# Mutations in a nanobody directed at a Methanosarcina GyrI-like protein

A tyrosine projecting from a helix, beside the edge of a β-strand, marks this site on the GyrI-like small molecule binding domain-containing protein from Methanosarcina. All structures and outcomes described here come from computational prediction, and none has been measured experimentally.

Target sequence: MRAMPAARVVSVIYRGPYPGVEAVYNRVFSYLEENNLETFGPSRELYFSDPAEVPEEELTTETQIQVRER

Starting nanobody: QVQLQESGGGLVQPGGSLRLSCSASGSVSNIDEMGWYRQALGKQRELVANIDSDGRINYIDSVKGRFTISRDNAKNMVYLQMNSLKPEDTAVYFCNALVISRGRSIIFDNYWGQGTQVTVSS

Predicted structure:
């Protein structure tokens, strides 16, 4: 049985209203390119706050993106 | 935690100038990048300019030659000098700080100010 390298995860913590999300992800993808990383497989989103219950500026989400070296 | 406070917005005529300032407080030693984003009414928030801790600067094409970002790392301040303002520059401008933590995983953590309105009237 051979050992498989552990997949690396990039966690993106977004704070604020959803219309700002794209700009945050553009910076994440630039970071991946700069570091010879690429995404693979599905991402996972975690919501720490409910938009119906908190002001937009307090919203917090986490997206977990699997990455690997090129 | 990082807290950001913007100032310097206002109403100006086309061709005018404004200088935006942003102070950072809290856990400021960990900030990798600071920058300015803007959000016009009914639009998504877009990057305007950013500057990293090494002094590397990026601008969107529509502001190149008109806007200048600078950073005072000792004071944890970032500035945006906006010259030759146009009505299309009308937006709420947000200061942003990015913290990138590296360990078993890589964590991107973003902080925003409250925003400052810039209005360029025709």
């Amino acid at each position: 049985m051979r050992a498989m390298p552990a997949a690396r995860v990039v966690s993106v913590i977004y704070r604020g209203p959803y219309p700002g999300v794209e700009a945050v992800y553009n910076r994440v993808f630039s970071y991946l390119e700069e570091n010879n990383l690429e995404t693979f497989g599905p991402s996972r989103e975690l919501y720490f706050s409910d938009p119906a219950e908190v002001p937009e500026e307090e919203l917090t989400t986490e997206t977990q993106i699997q990455v690997r070296e090129r | 935690q990082v807290q950001l406070q913007e100032s310097g917005g206002g109403l100006v005529q086309p061709g005018g100038s404004l200088r935006l300032s942003c102070s950072a407080s809290g856990s400021v030693s960990n900030i990798d990048e600071m920058g300015w984003y803007r959000q016009a009414l009914g639009k998504q928030r877009e990057l305007v300019a950013n500057i990293d801790s090494d002094g590397r600067i990026n601008y969107i094409d529509s502001v190149k030659g008109r806007f200048t970002i600078s950073r005072d790392n000792a004071k944890n301040m970032v500035y945006l000098q906006m010259n030759s303002l146009k009505p299309e520059d009308t937006a709420v401008y947000f200061c942003n700080a990015l913290v990138i933590s590296r360990g078993r995983s890589i964590i991107f953590d973003n902080y925003w100010g409250q925003g400052t309105q810039v209005t360029v009237s025709s």

Numbering runs sequentially along each chain, without an antibody scheme. The tyrosine is target Y31, which shares its helix with V24, R27 and V28. In the starting model, the binder's CDR3 pairs with the neighbouring strand through backbone hydrogen bonds to target V9, S11 and I13. Binder E33 and D109 form salt bridges with target R27 and R15, respectively. Every mutation is made in the binder, on the best sequence so far, called the working design.

## 1. I100W/F108Y

With I100W/F108Y in CDR3, the modelled interface deteriorates. Beforehand, binder I100 rests against target Y31, while binder F108 lies among target V10, V12, V28 and Y31. The mutant cannot be placed reliably, so its contacts are unknown. A bulky indole or a hydroxyl in a nonpolar patch could each be unfavourable, but their effects cannot be separated. Neither mutation is kept.

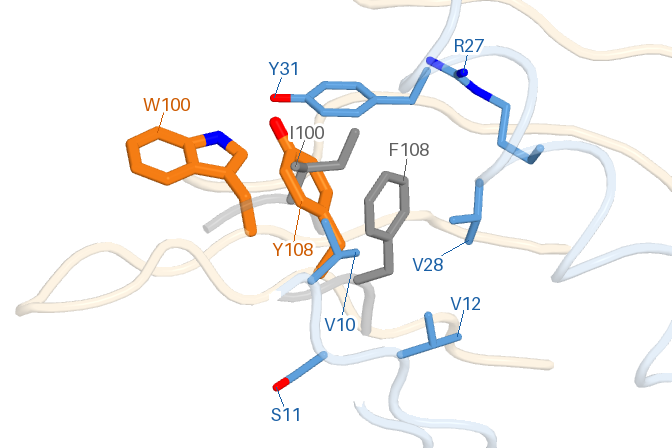
I100W/F108Y is overlaid on the earlier pose, with old side chains in gray, new ones in orange and target residues, including V10, V12, V28 and Y31, in blue. Here and below, any dashes link polar atoms that lie close in one sampled model; some don't hold up in repeat predictions, and the text doesn't count them.

## 2. F108L

F108L alone is inferior by the score. The binder's phenylalanine spans the hydrophobic surface between strand and helix, and its backbone hydrogen-bonds to target S11 and I13. With leucine, no dependable binding geometry emerges. Hydrophobicity alone therefore seems insufficient, and the reach and flat face of the ring may matter. F108 stays.

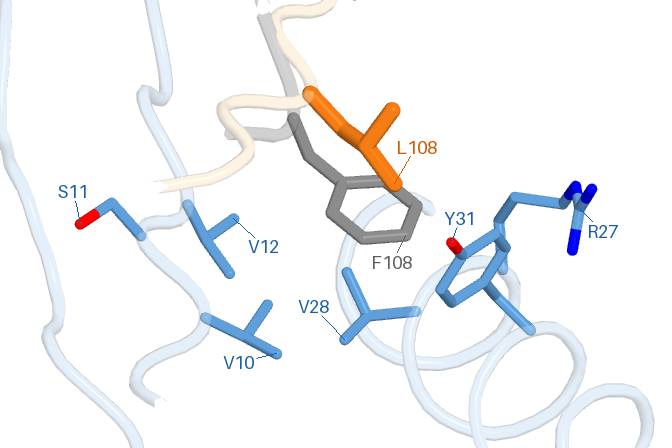
F108L is superimposed on the earlier pose among target V10, V12, V28 and Y31.

## 3. N110H

The CDR3 mutation N110H makes the modelled interaction weaker. Binder N110 contacts target V24 in the working design, whereas the position of the histidine variant on the target is uncertain. The contacts do not reveal why the imidazole fares poorly, and the mutation is dropped.

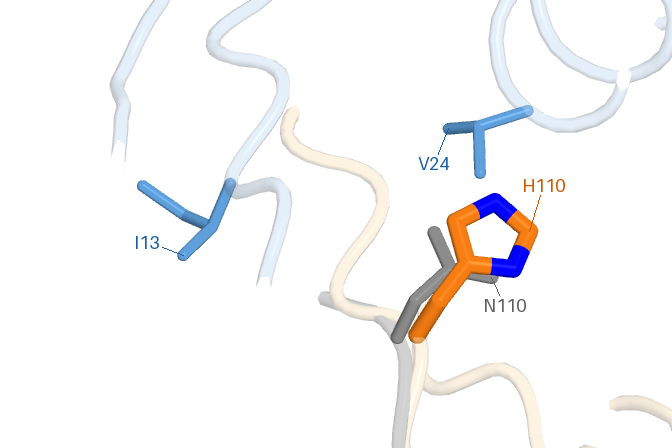
N110H is laid onto the earlier pose beside target I13 and V24.

## 4. G103M

G103M, in the middle of CDR3, leaves the score essentially unchanged. The glycine only grazes target R8, and the methionine finds no lasting partner, suggesting that its side chain contributes little to the interface. Binder W112 gains a contact with target V24, without evident benefit. The starting sequence remains the working design.

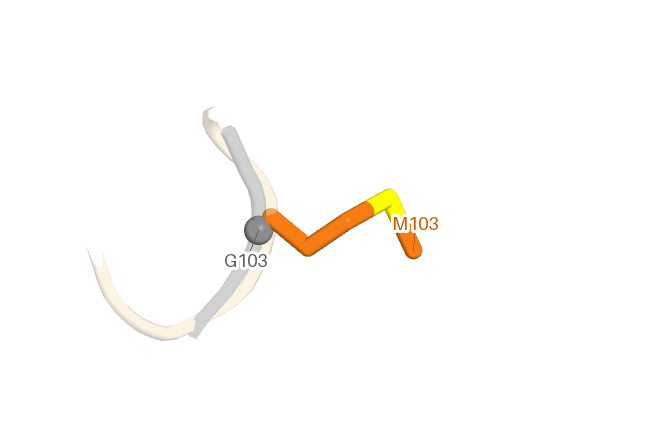
G103M is shown with no target residue near enough to be drawn.

## 5. N110Y

When N110Y is introduced, the modelled interface improves. The asparagine touches only target V24. The tyrosine retains that contact and reaches target V12, while its backbone hydrogen-bonds to target I13 and R15. In the framework, binder W112 gains contact with target V24 and binder R45 loses contact with target G20. Fuller coverage of the valines and longer strand pairing plausibly account for the gain. N110Y is carried forward.

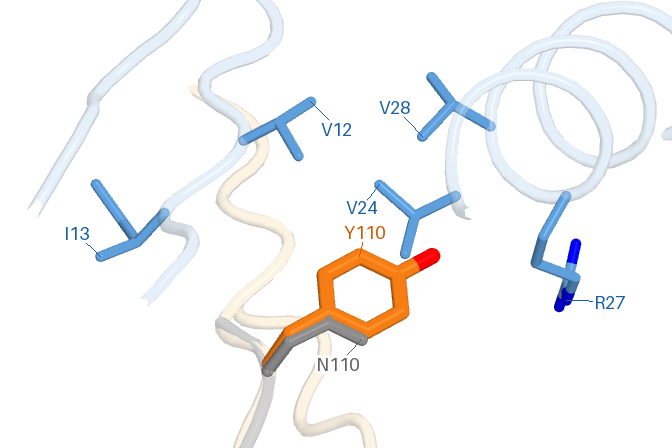
N110Y is shown with target V12, I13, V24, R27 and V28.

## 6. D109Q

D109Q, in CDR3, gives a weaker modelled interaction. Both side chains lie against target I13, but the neutral glutamine cannot reproduce the aspartate's salt bridge to target R15. Nearby, binder Y110 loses its backbone hydrogen bond to that arginine, binder Y111 no longer leans on it, and binder W112 parts from target Y14. In this background, the charge pair may help to hold the end of the loop in place. The working design retains D109.

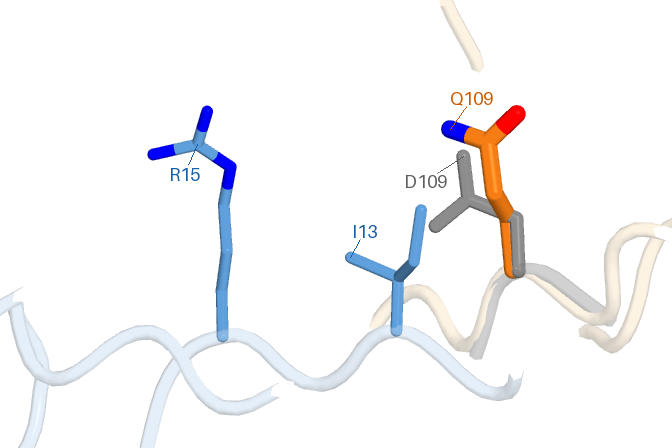
D109Q appears next to target I13 and R15.

## 7. R102W

The design carrying R102W in CDR3 is inferior by the score. Binder R102 hydrogen-bonds to target Y31, while the tryptophan variant has no well-defined placement. A rigid indole may be harder to accommodate here than a flexible, charged chain, although the cause remains unresolved. The mutation is discarded.

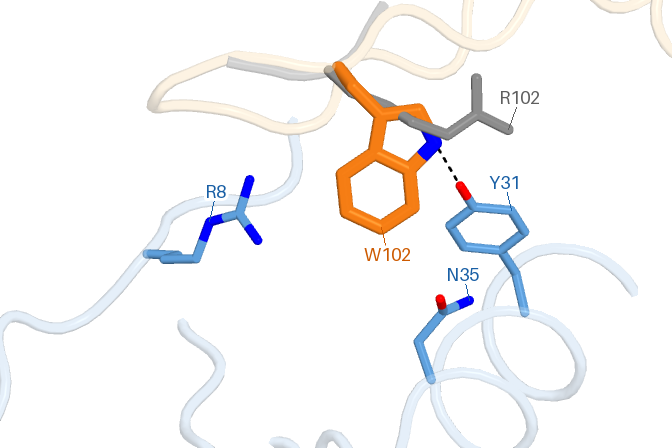
R102W is shown near target R8, Y31 and N35.

## 8. I106W

After I106W, in the strand-pairing stretch of CDR3, the modelled interface deteriorates. The isoleucine contacts target R8, V10 and Y31. The tryptophan gives up R8, extends to target N35 and L37, and preserves the backbone bonds to target V9 and S11. Binder Y110 also gains contact with target V28. The wider reach brings no advantage, perhaps because a large ring fits awkwardly between strand and helix. I106 is retained.

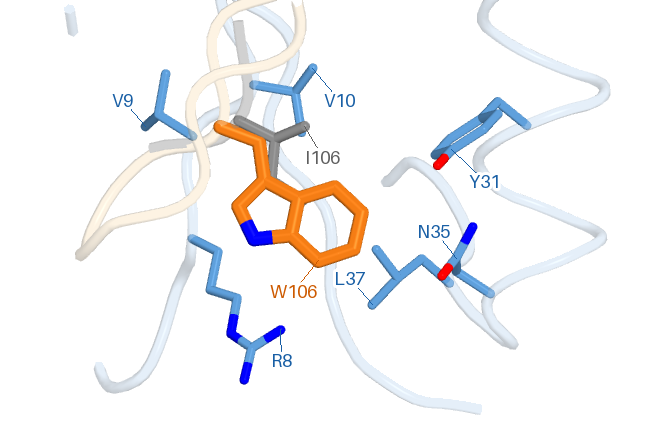
I106W is shown among target R8, V10, Y31, N35 and L37.

## 9. E33W

With E33W in CDR1, the modelled interaction gets stronger. The glutamate forms a salt bridge with target R27, which the tryptophan merely brushes, but neighbouring binder D32 takes over the charge pairing. Binder R45 also settles against target P17 and P19. In exchange, binder Y110 loses its contact with target V12 and its backbone bond to target R15, and binder W112 leaves target Y14. The benefit appears to come from this rearrangement more than from direct packing of the indole. E33W joins N110Y in the working design.

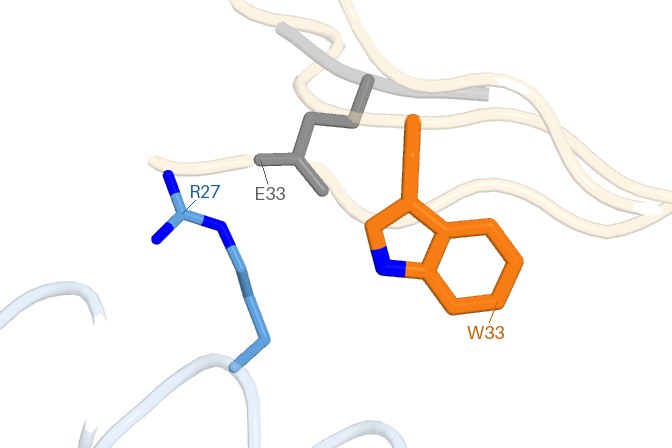
E33W is shown beside target R27.

## 10. Y110N

Y110N restores the original residue and is superior by the score. At this stage, the tyrosine contacts target Y14 and V24 and pairs with the backbone of target I13. The asparagine keeps the I13 and Y14 interactions and also engages target R15, through packing and through hydrogen bonds from both its backbone and its side chain. Binder L98 now covers target V24. The preference at position 110 thus reverses once W33 is present, possibly because a shifted loop lets the small amide reach the target backbone. The reversion is kept, leaving E33W as the only difference from the start.

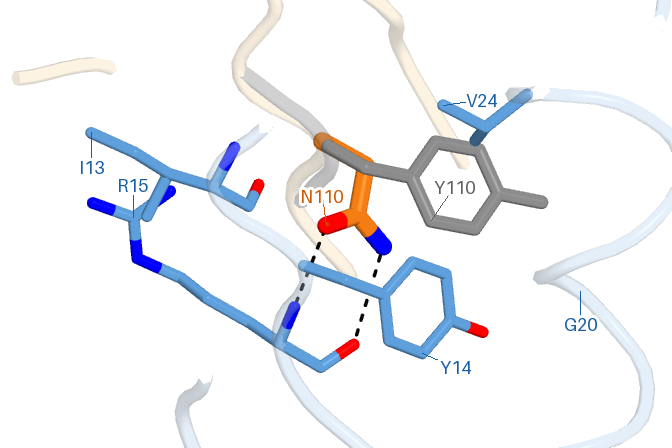
Y110N is shown with target I13, Y14, R15 and V24.

## 11. I106L

On introducing I106L, the modelled interface deteriorates sharply. Binder I106 sits against target R8, V10 and Y31 and pairs with the strand at V9 and S11, but the leucine variant yields no trustworthy complex. Leucine has the same volume and branches one carbon farther from the backbone, which suggests that this position is sensitive to shape. The mutation is not adopted.

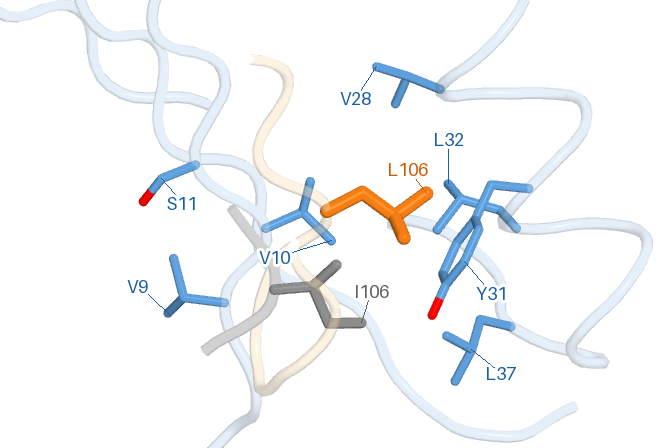
I106L is overlaid on the earlier pose near target V10, V28, Y31, L32 and L37.

## 12. S105T/I107V

The CDR3 pair S105T/I107V scores about level with the working design. Binder residue 105 contacts target V9 before and after, and binder residue 107 likewise stays against target I13. Threonine and valine both suit extended backbones, which may explain why they are tolerated together. Neither is carried forward.

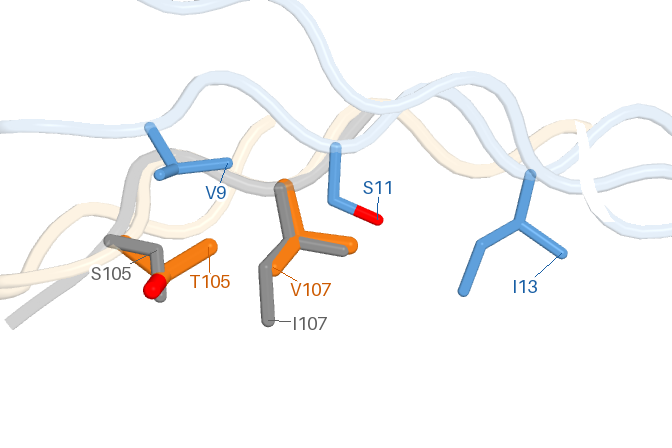
S105T/I107V is shown along target V9, S11 and I13.

## 13. I57T

I57T, in CDR2, makes no appreciable difference to the modelled interaction. Neither residue maintains contact with the target, so the change in polarity probably falls outside the interface. Binder N110 loses its packing against target R15 at no apparent cost. The working design is unchanged.

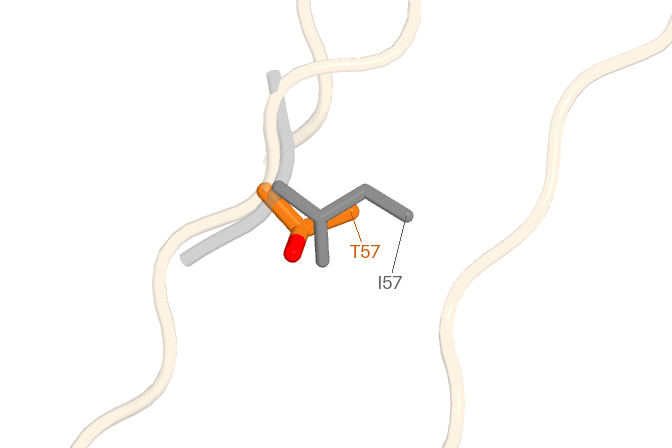
I57T is shown without target residues, as none lies close enough.

## 14. I106P/D109Q

Combining I106P/D109Q makes the modelled interaction stronger. Proline preserves the contacts with target V10 and Y31 and the backbone bond to target S11. It no longer touches target R8 and, having no amide hydrogen, gives up the bond to target V9. Glutamine stays against target I13 and replaces the salt bridge to target R15 with a hydrogen bond.

Elsewhere, the backbone bond to target R8 passes from binder G103 to binder R104. Binder R102 loses its hydrogen bond to target Y31, and binder R45 its salt bridge to target E57. Binder R102 and R104 also approach the like charges of target R27 and R8, respectively.

These contacts do not readily explain the gain. Proline may stiffen the loop in a suitable shape, but it is not tested alone, and the setback with D109Q in design 6 involves a different background. Both mutations are kept.

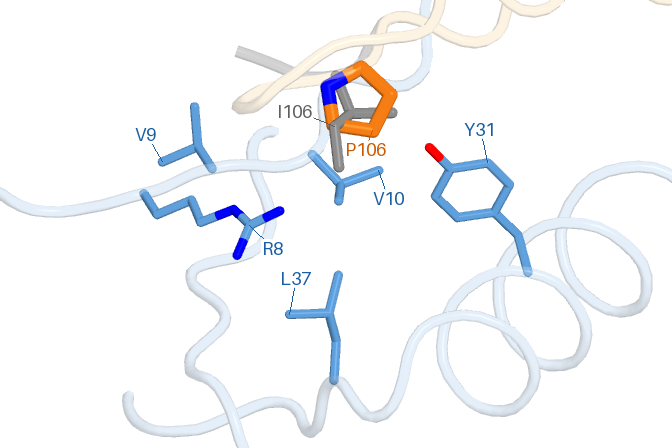
I106P is shown with target R8, V9, V10, Y31 and L37.

## 15. R104Y

With R104Y in CDR3, the modelled interface holds steady. Tyrosine, like arginine, lies against target R8 and hydrogen-bonds to it through the backbone. Removing the close pair of positive charges brings no clear gain, so that repulsion is probably mild or offset by other effects. R104 remains.

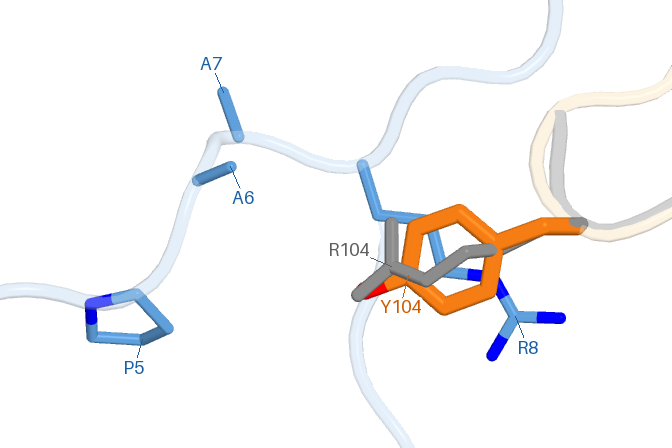
R104Y is shown beside target P5, A6, A7 and R8.

## 16. P106Y/N110E

P106Y/N110E is markedly inferior by the score. In the working design, binder P106 nestles against target V10 and Y31, and binder N110 hydrogen-bonds to target I13 and R15. The double mutant cannot be positioned with any certainty. Tyrosine may crowd the first site, and the glutamate side chain cannot donate a hydrogen bond to the target backbone at the second. Either or both could be responsible, and neither is kept.

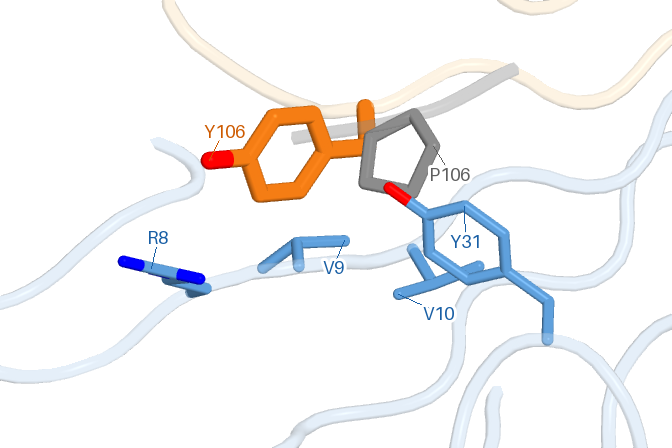
P106Y is superimposed on the earlier pose near target R8, V9, V10 and Y31.

## The resulting nanobody

Design 14 is the best overall and carries E33W/I106P/D109Q relative to the start. It is far superior to the starting nanobody by the score, and its interface is predicted with confidence.

Final sequence: QVQLQESGGGLVQPGGSLRLSCSASGSVSNIDWMGWYRQALGKQRELVANIDSDGRINYIDSVKGRFTISRDNAKNMVYLQMNSLKPEDTAVYFCNALVISRGRSPIFQNYWGQGTQVTVSS

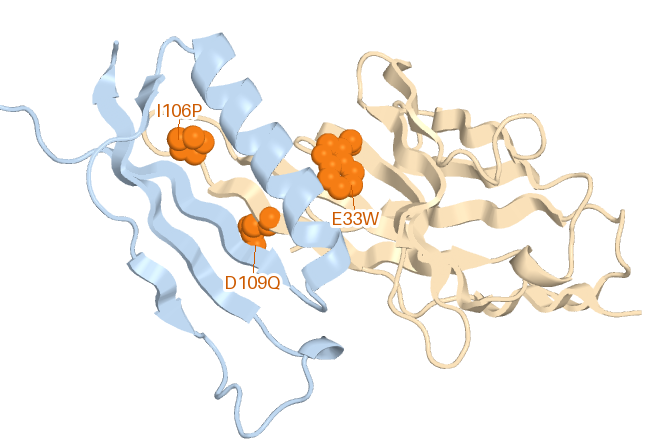
The whole final complex is shown with the target in pale blue, the binder in pale orange and the E33W/I106P/D109Q side chains as orange spheres.

## What the target asks of a binder

The predictions favour a CDR3 that pairs with the target strand at S11 and I13 while covering the hydrophobic surface beside target Y31. Binder F108 occupies the centre of that surface, and leucine does not substitute for it. Binder position 106 appears to need a compact side chain of particular shape, either isoleucine or, together with Q109, proline.

Around target R15, the models favour polar partners, with aspartate or glutamine at binder position 109 depending on context. At binder position 110, tyrosine is preferred alongside E33 and asparagine alongside W33. Target R27 keeps an acidic partner, with binder D32 filling that role once the favoured W33 is present.

The binder mutations to avoid, by these predictions, are I106L above all, along with I106W, F108L, R102W, N110H and the pairs I100W/F108Y and P106Y/N110E. The changes tried at binder positions 57, 103, 104, 105 and 107 matter little. Across the site, a close fit along the strand appears to count for more than added bulk.